Substitutions in a minibinder against the U5 small nuclear ribonucleoprotein 40 kDa protein

Target sequence: MIFSGGIDNVIKGWDVRKLDVSMLLTGHTDTVTGLSVSPDGSFLLSNAMDNTLRMWDIRPFAPTERCMKVFVGHQHTFEKNMLRCAWSSDGRRITCGSGDRYVHVWDVSTRQLVYKLPGHTASVNETAFHPREPILLSVGSDKKIFLGEILPSY

Starting binder, 69 residues: MIKIDKETIEFIKRVIRREIPELKDFKFEPELKDDGIEFYVFKADDKDKGKKKKDYYEVIEVIFGRWRQ

The site had two parts. The binder's first helix lay across target residues including Glu126, His130, Pro131, Arg132 and Leu137, while its third strand paired with the target strand around Ile145 to Leu147. Below, residues numbered up to 69 are the binder's, and higher numbers are the target's. The structures and binding effects may be plausible, but all were computed rather than measured.

1. The first mutant combined Arg18 to Tyr with Ile63 to Met. Helical Arg18 had formed a salt bridge with target Glu126 near the like-charged Arg84, and Ile63 had touched Lys144 and Phe146 from the strand. Predicted affinity was maintained, so the starting design stayed. Tyr18 rested against Arg84 and Glu126, perhaps trading away an attraction and a repulsion together, while Met63 kept the old contacts.

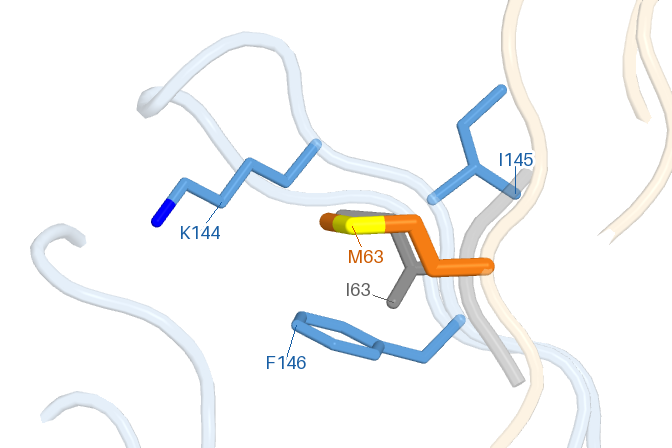
Ile63 to Met beside target Lys144, Ile145 and Phe146, with the old side chain gray, the new one orange and the target's residues blue. Throughout, dashed lines are the polar contacts of just the one model drawn; the description keeps to bonds found in a majority of the models.

2. Ile60 to Asp and Gly65 to Met both fell in the third strand, where Ile60 had grazed target Ile145 and Gly65 had hydrogen-bonded to the Leu147 backbone. With these made, predicted binding went down sharply, and the pair was dropped. No reliable pose emerged, so the cause was unclear, although replacing a hydrophobic residue with aspartate can destabilize a strand.

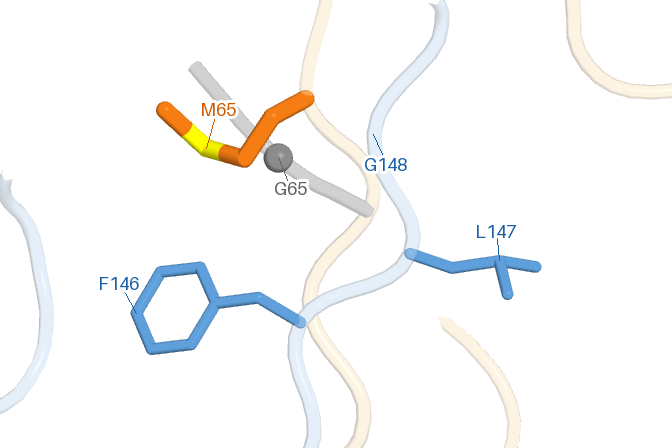
Gly65 to Met beside target Phe146, Leu147 and Gly148.

3. Glu61 to Met and Phe64 to Val changed strand residues that had brushed target Ile145 and packed against Leu147, respectively. In the prediction, the pair appeared to compromise binding and was not kept. Both new residues met the same partners as before, so the contacts did not explain the decline.

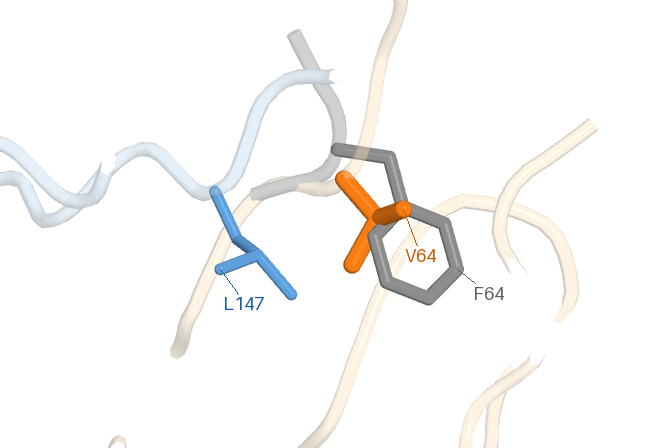
Phe64 to Val beside target Leu147.

4. Consider Glu7 to Asp with Phe64 to Tyr. From the helix, Glu7 had touched target His130 and formed a salt bridge with Arg132, while Phe64 had rested on Leu147. Predicted affinity was neither raised nor lowered, and the starting design remained. The shorter Asp7 lost His130 but kept the salt bridge, and Tyr64 still met Leu147, as fits such conservative substitutions.

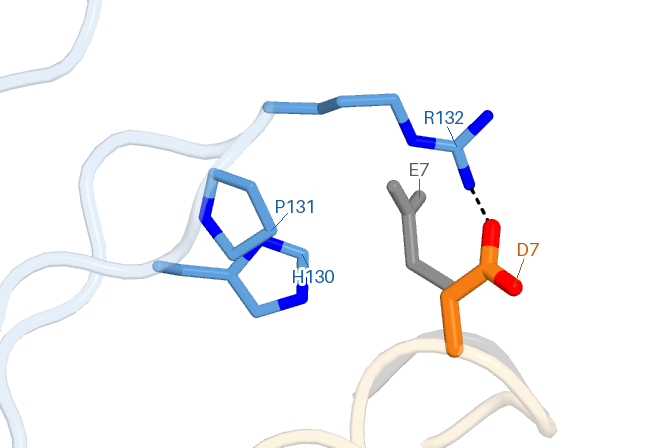
Glu7 to Asp beside target His130, Pro131 and Arg132.

5. Arg66 to Asn and Arg68 to Asn changed the end of the strand and the following loop, where neither arginine had held a lasting target contact. Predicted affinity improved, making this the best design so far. Asn68 settled against target Glu149 and Ile150, while Asn66 stayed unengaged. The added packing may have helped, though the two substitutions were not separated.

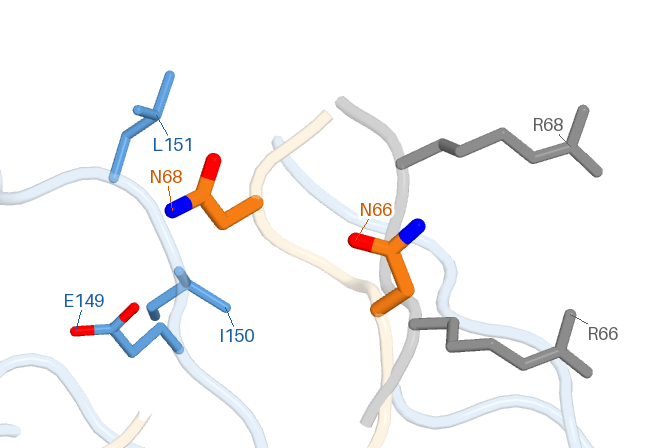
Arg68 to Asn and Arg66 to Asn near target Glu149, Ile150 and Leu151, with the old binder laid onto the new pose.

6. This mutant carried Met1 to Asn, Phe11 to Met and Asn68 to Asp. Met1 had skimmed target Glu149, Asn68 had touched Glu149 and Ile150, and helical Phe11 had covered Ala128, Phe129, His130, Pro131 and Leu137. Modelled binding went down, and the set was discarded. Asn1 still skimmed Glu149, but Met11 reached only His130 and Leu137, and Asp68 disengaged, possibly repelled by Glu149. Either loss could have mattered.

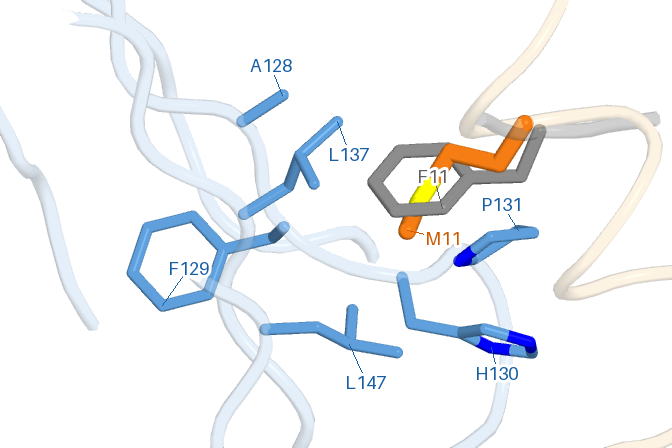
Phe11 to Met among target Ala128, Phe129, His130, Pro131, Leu137 and Leu147.

7. Ile2 to Tyr came with Phe11 to Arg. In the N-terminal loop, Ile2 had lain on target Leu147, Gly148 and Glu149, while Phe11 had filled the patch between Pro131 and Leu137. The pair appeared to compromise predicted binding severely and was rejected. There was no trustworthy pose to inspect. Burying a charge in that largely nonpolar patch was a plausible cause, though Tyr2 could have contributed.

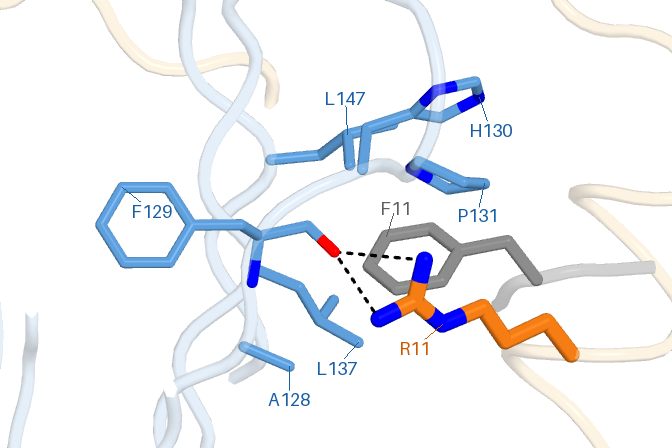
Phe11 to Arg among target Ala128, Phe129, His130, Pro131 and Leu137.

8. Take Phe11 to Met, Ile63 to Met and Trp67 to Asn. Phe11 had occupied its patch, and Ile63 had touched target Lys144 and Phe146. From the loop, Trp67 had packed against Leu117, Leu136, Phe146, Gly148 and Ile150 and hydrogen-bonded to the Pro118 backbone. Relative to the best design so far, predicted affinity was greatly lowered, and nothing was kept. The complex could not be modelled with confidence. Since Met63 had been tolerated earlier, removing both aromatic rings seemed the likelier problem.

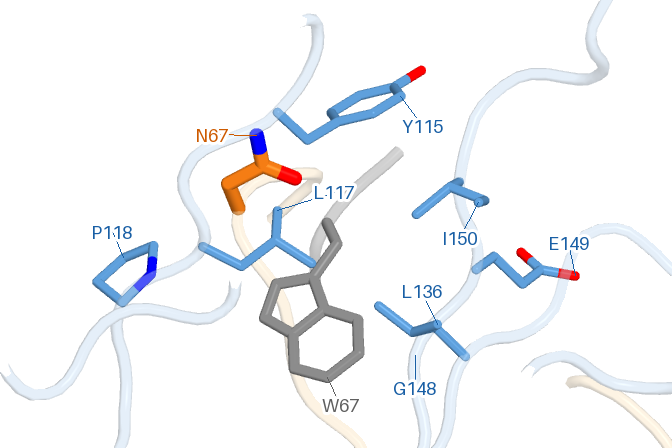
Trp67 to Asn near target Leu117, Pro118, Leu136, Gly148 and Ile150.

9. Ile16 to Arg and Glu61 to Arg flanked target Ile145, which Ile16 had packed against from the helix and Glu61 had only brushed. Predicted affinity worsened greatly, and the pair was dropped. Arg16 lay against the hydrophobic Val139 and Ile145. Arg61, close to the like-charged Lys144, made the backbone bonds to Ile145 and Leu147 associated with position 63. That suggested a slipped strand pairing, perhaps driven by poorly placed charge.

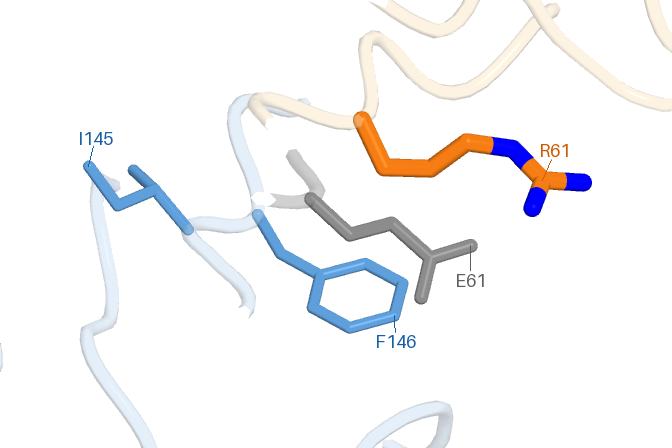
Glu61 to Arg beside target Ile145 and Phe146, with the old binder laid onto the new pose.

10. Phe11 to Tyr and Val15 to Ile enlarged neighbors one helical turn apart, both of which had touched target Leu137. With these made, computed binding went down steeply, and neither was kept. No dependable pose was found. A snug surface might have had no room for the added hydroxyl, the added methyl group or both.

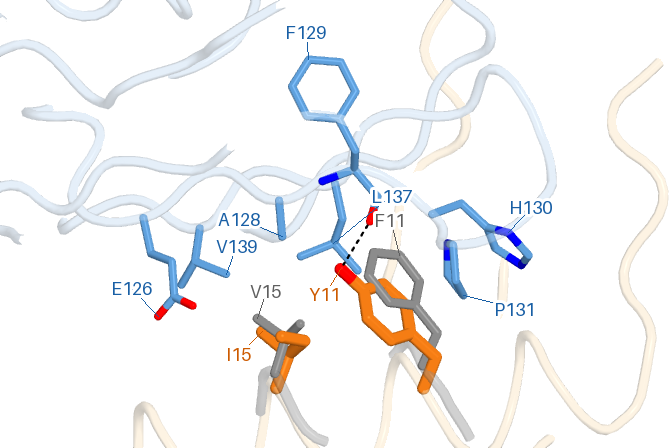
Phe11 to Tyr and Val15 to Ile near target Glu126, His130, Pro131, Leu137 and Val139.

11. Phe11 to Leu and Trp67 to Tyr changed the ring covering target Ala128 to Pro131 and the ring lying by Leu117 and Pro118. They appeared to weaken predicted binding and were set aside. Leu11, like methionine earlier, reached only His130 and Leu137. Tyr67 met Leu117, Gly148, Glu149 and Ile150 but lacked the Pro118 hydrogen bond. This mutant alone could not show which change cost more.

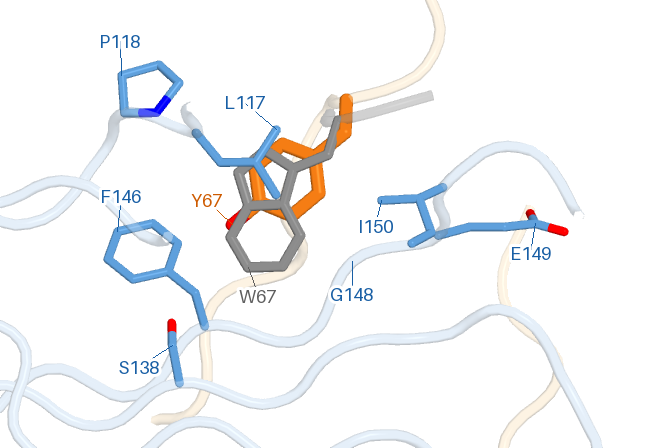
Trp67 to Tyr near target Leu117, Pro118, Gly148, Glu149 and Ile150.

12. Consider Arg18 to Glu with Gly65 to Val. Arg18 had sat between target Arg84 and Glu126, and Gly65 had offered only backbone bonding to Leu147. Predicted affinity was raised, giving a new best design so far. Val65 kept that bonding and added packing on Phe146, and valine generally suits strands better than glycine. Glu18 probably relieved repulsion from Arg84, though it now faced the like-charged Glu126. Elsewhere, Glu19 exchanged its Arg84 salt bridge for a hydrogen bond to Asn125, and Asn68 reached Leu151.

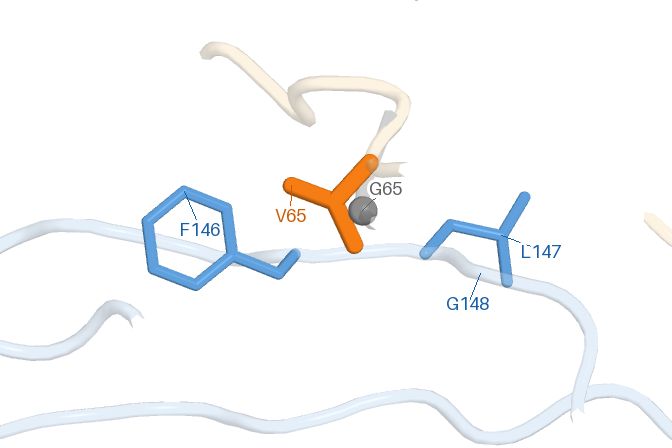
Gly65 to Val beside target Phe146, Leu147 and Gly148.

13. Glu7 to Arg and Thr8 to Ser altered the start of the helix. Glu7 had paired with target Arg132 and touched His130 and Pro131, while Thr8 had both hydrogen-bonded to His130 and packed against it. Predicted affinity worsened, so both were dropped. Arg7 put a positive charge beside Arg132, and Ser8 kept the hydrogen bond but lost the packing. Either could account for the decline.

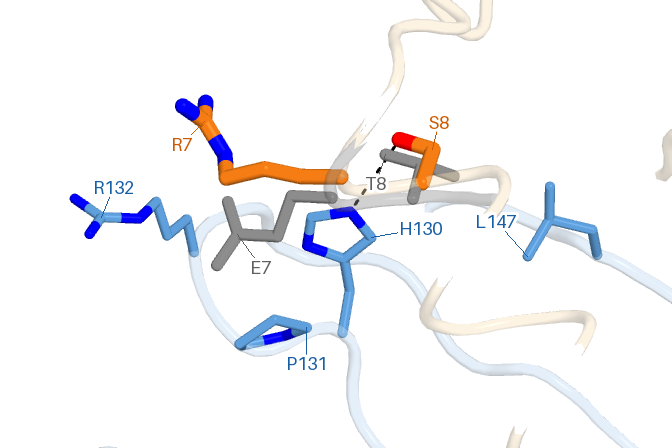
Glu7 to Arg and Thr8 to Ser beside target His130, Pro131 and Arg132.

14. This mutant joined Ile20 to Tyr, Ile63 to Glu and Trp67 to Tyr. Ile20, just past the helix, had made no stable target contact, Ile63 had touched Phe146, and Trp67 had lain by Leu117 and Pro118. Modelled binding went up, and this became the best design so far. Tyr20 reached Val139, and Glu63 preserved the Phe146 contact and strand pairing. Tyr67 and Val65 both made backbone hydrogen bonds to Glu149. Broader packing and longer pairing may have helped together. Tyr67's presence here also hinted that Leu11 had been the liability in mutant 11.

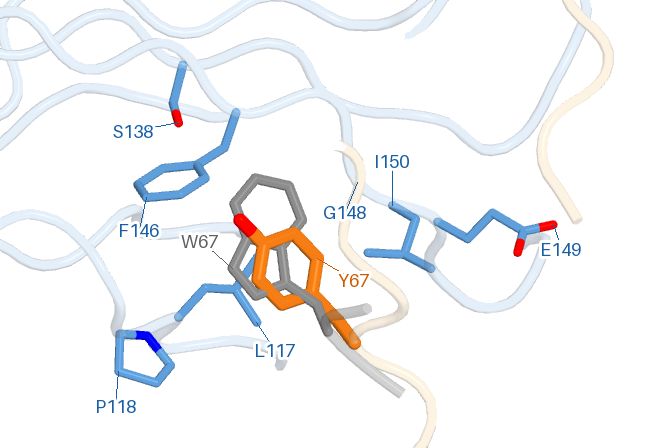
Trp67 to Tyr near target Leu117, Pro118, Phe146, Gly148, Glu149 and Ile150.

15. Ala44 to Pro changed a loop residue with no persistent target contact, and Glu61 to Lys changed one that had grazed target Ile145. The pair appeared neutral in the prediction and was not adopted. Both positions stayed peripheral. The tolerated Lys61 suggested that positive charge at 61 did not by itself explain mutant 9.

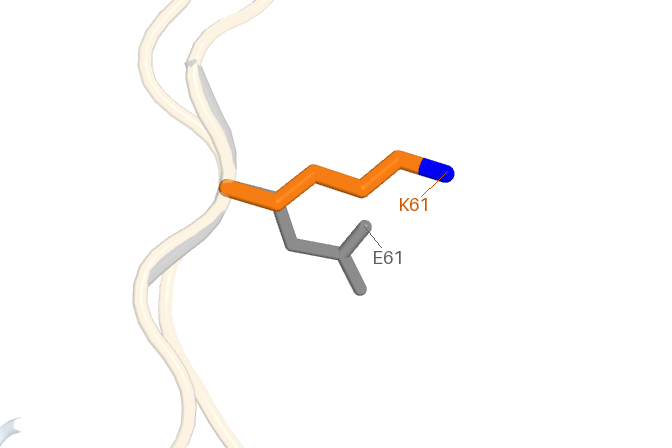
Glu61 to Lys, with no target residue close enough to be drawn.

16. Take Glu7 to Pro, Phe64 to Ile and Val65 to Lys. Glu7 had formed the salt bridge to target Arg132, Phe64 had rested on Leu147, and Val65 had touched Phe146. Predicted affinity was essentially unchanged, so the best design so far stood. Pro7 only brushed His130 and Ile64 only brushed Leu147, while Lys65 kept the Phe146 packing and backbone bonds. The salt bridge therefore looked dispensable, at least in this combination.

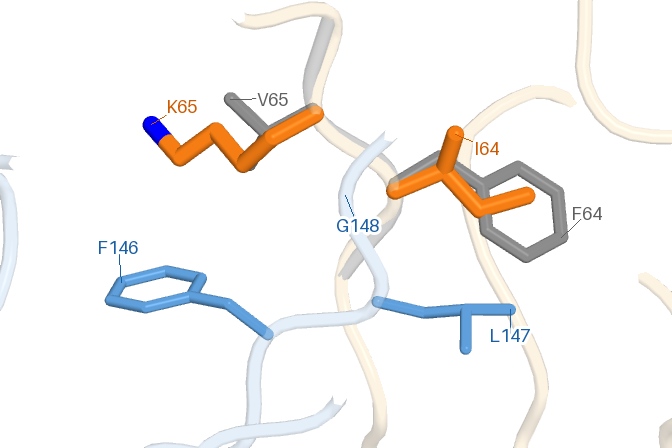
Val65 to Lys and Phe64 to Ile beside target Phe146, Leu147 and Gly148.

The overall best was mutant 14, predicted to bind far better than the start, with a confidently modelled interface. It carried Arg18 to Glu, Ile20 to Tyr, Ile63 to Glu, Gly65 to Val, Arg66 to Asn, Trp67 to Tyr and Arg68 to Asn.

Final sequence: MIKIDKETIEFIKRVIREEYPELKDFKFEPELKDDGIEFYVFKADDKDKGKKKKDYYEVIEVEFVNYNQ

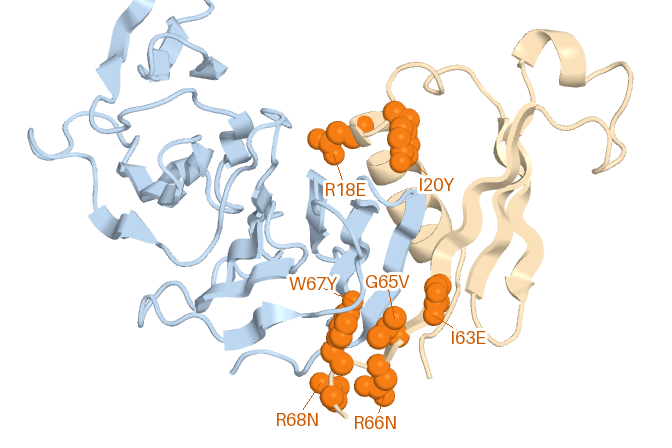
The whole final complex, with the target pale blue, the binder pale orange and side chains that differ from the start as orange spheres.

For this target, the predictions favored a helix with a hydrophobic face, plus a strand paired along target Ile145 to Glu149. On the helix, they favored Phe11 over the patch from Ala128 to Pro131, backed by nonpolar Ile12, Val15 and Ile16, with Thr8 against His130. Every mutant replacing Phe11 fared worse, although each carried other substitutions too. Glu18 near Arg84 and Tyr20 on Val139 both arrived in improved designs.

On the strand, the predictions favored intact backbone pairing at 63 and 65, with side chains, even charged ones, able to rest on target Phe146. Beyond it, they favored an aromatic ring at 67 and a neutral asparagine at 68. Changes to avoid, all seen only in combination, were arginine at 7, 11 or 16, aspartate at 60 or 68, a small polar residue at 67, and added bulk at 11 and 15 together.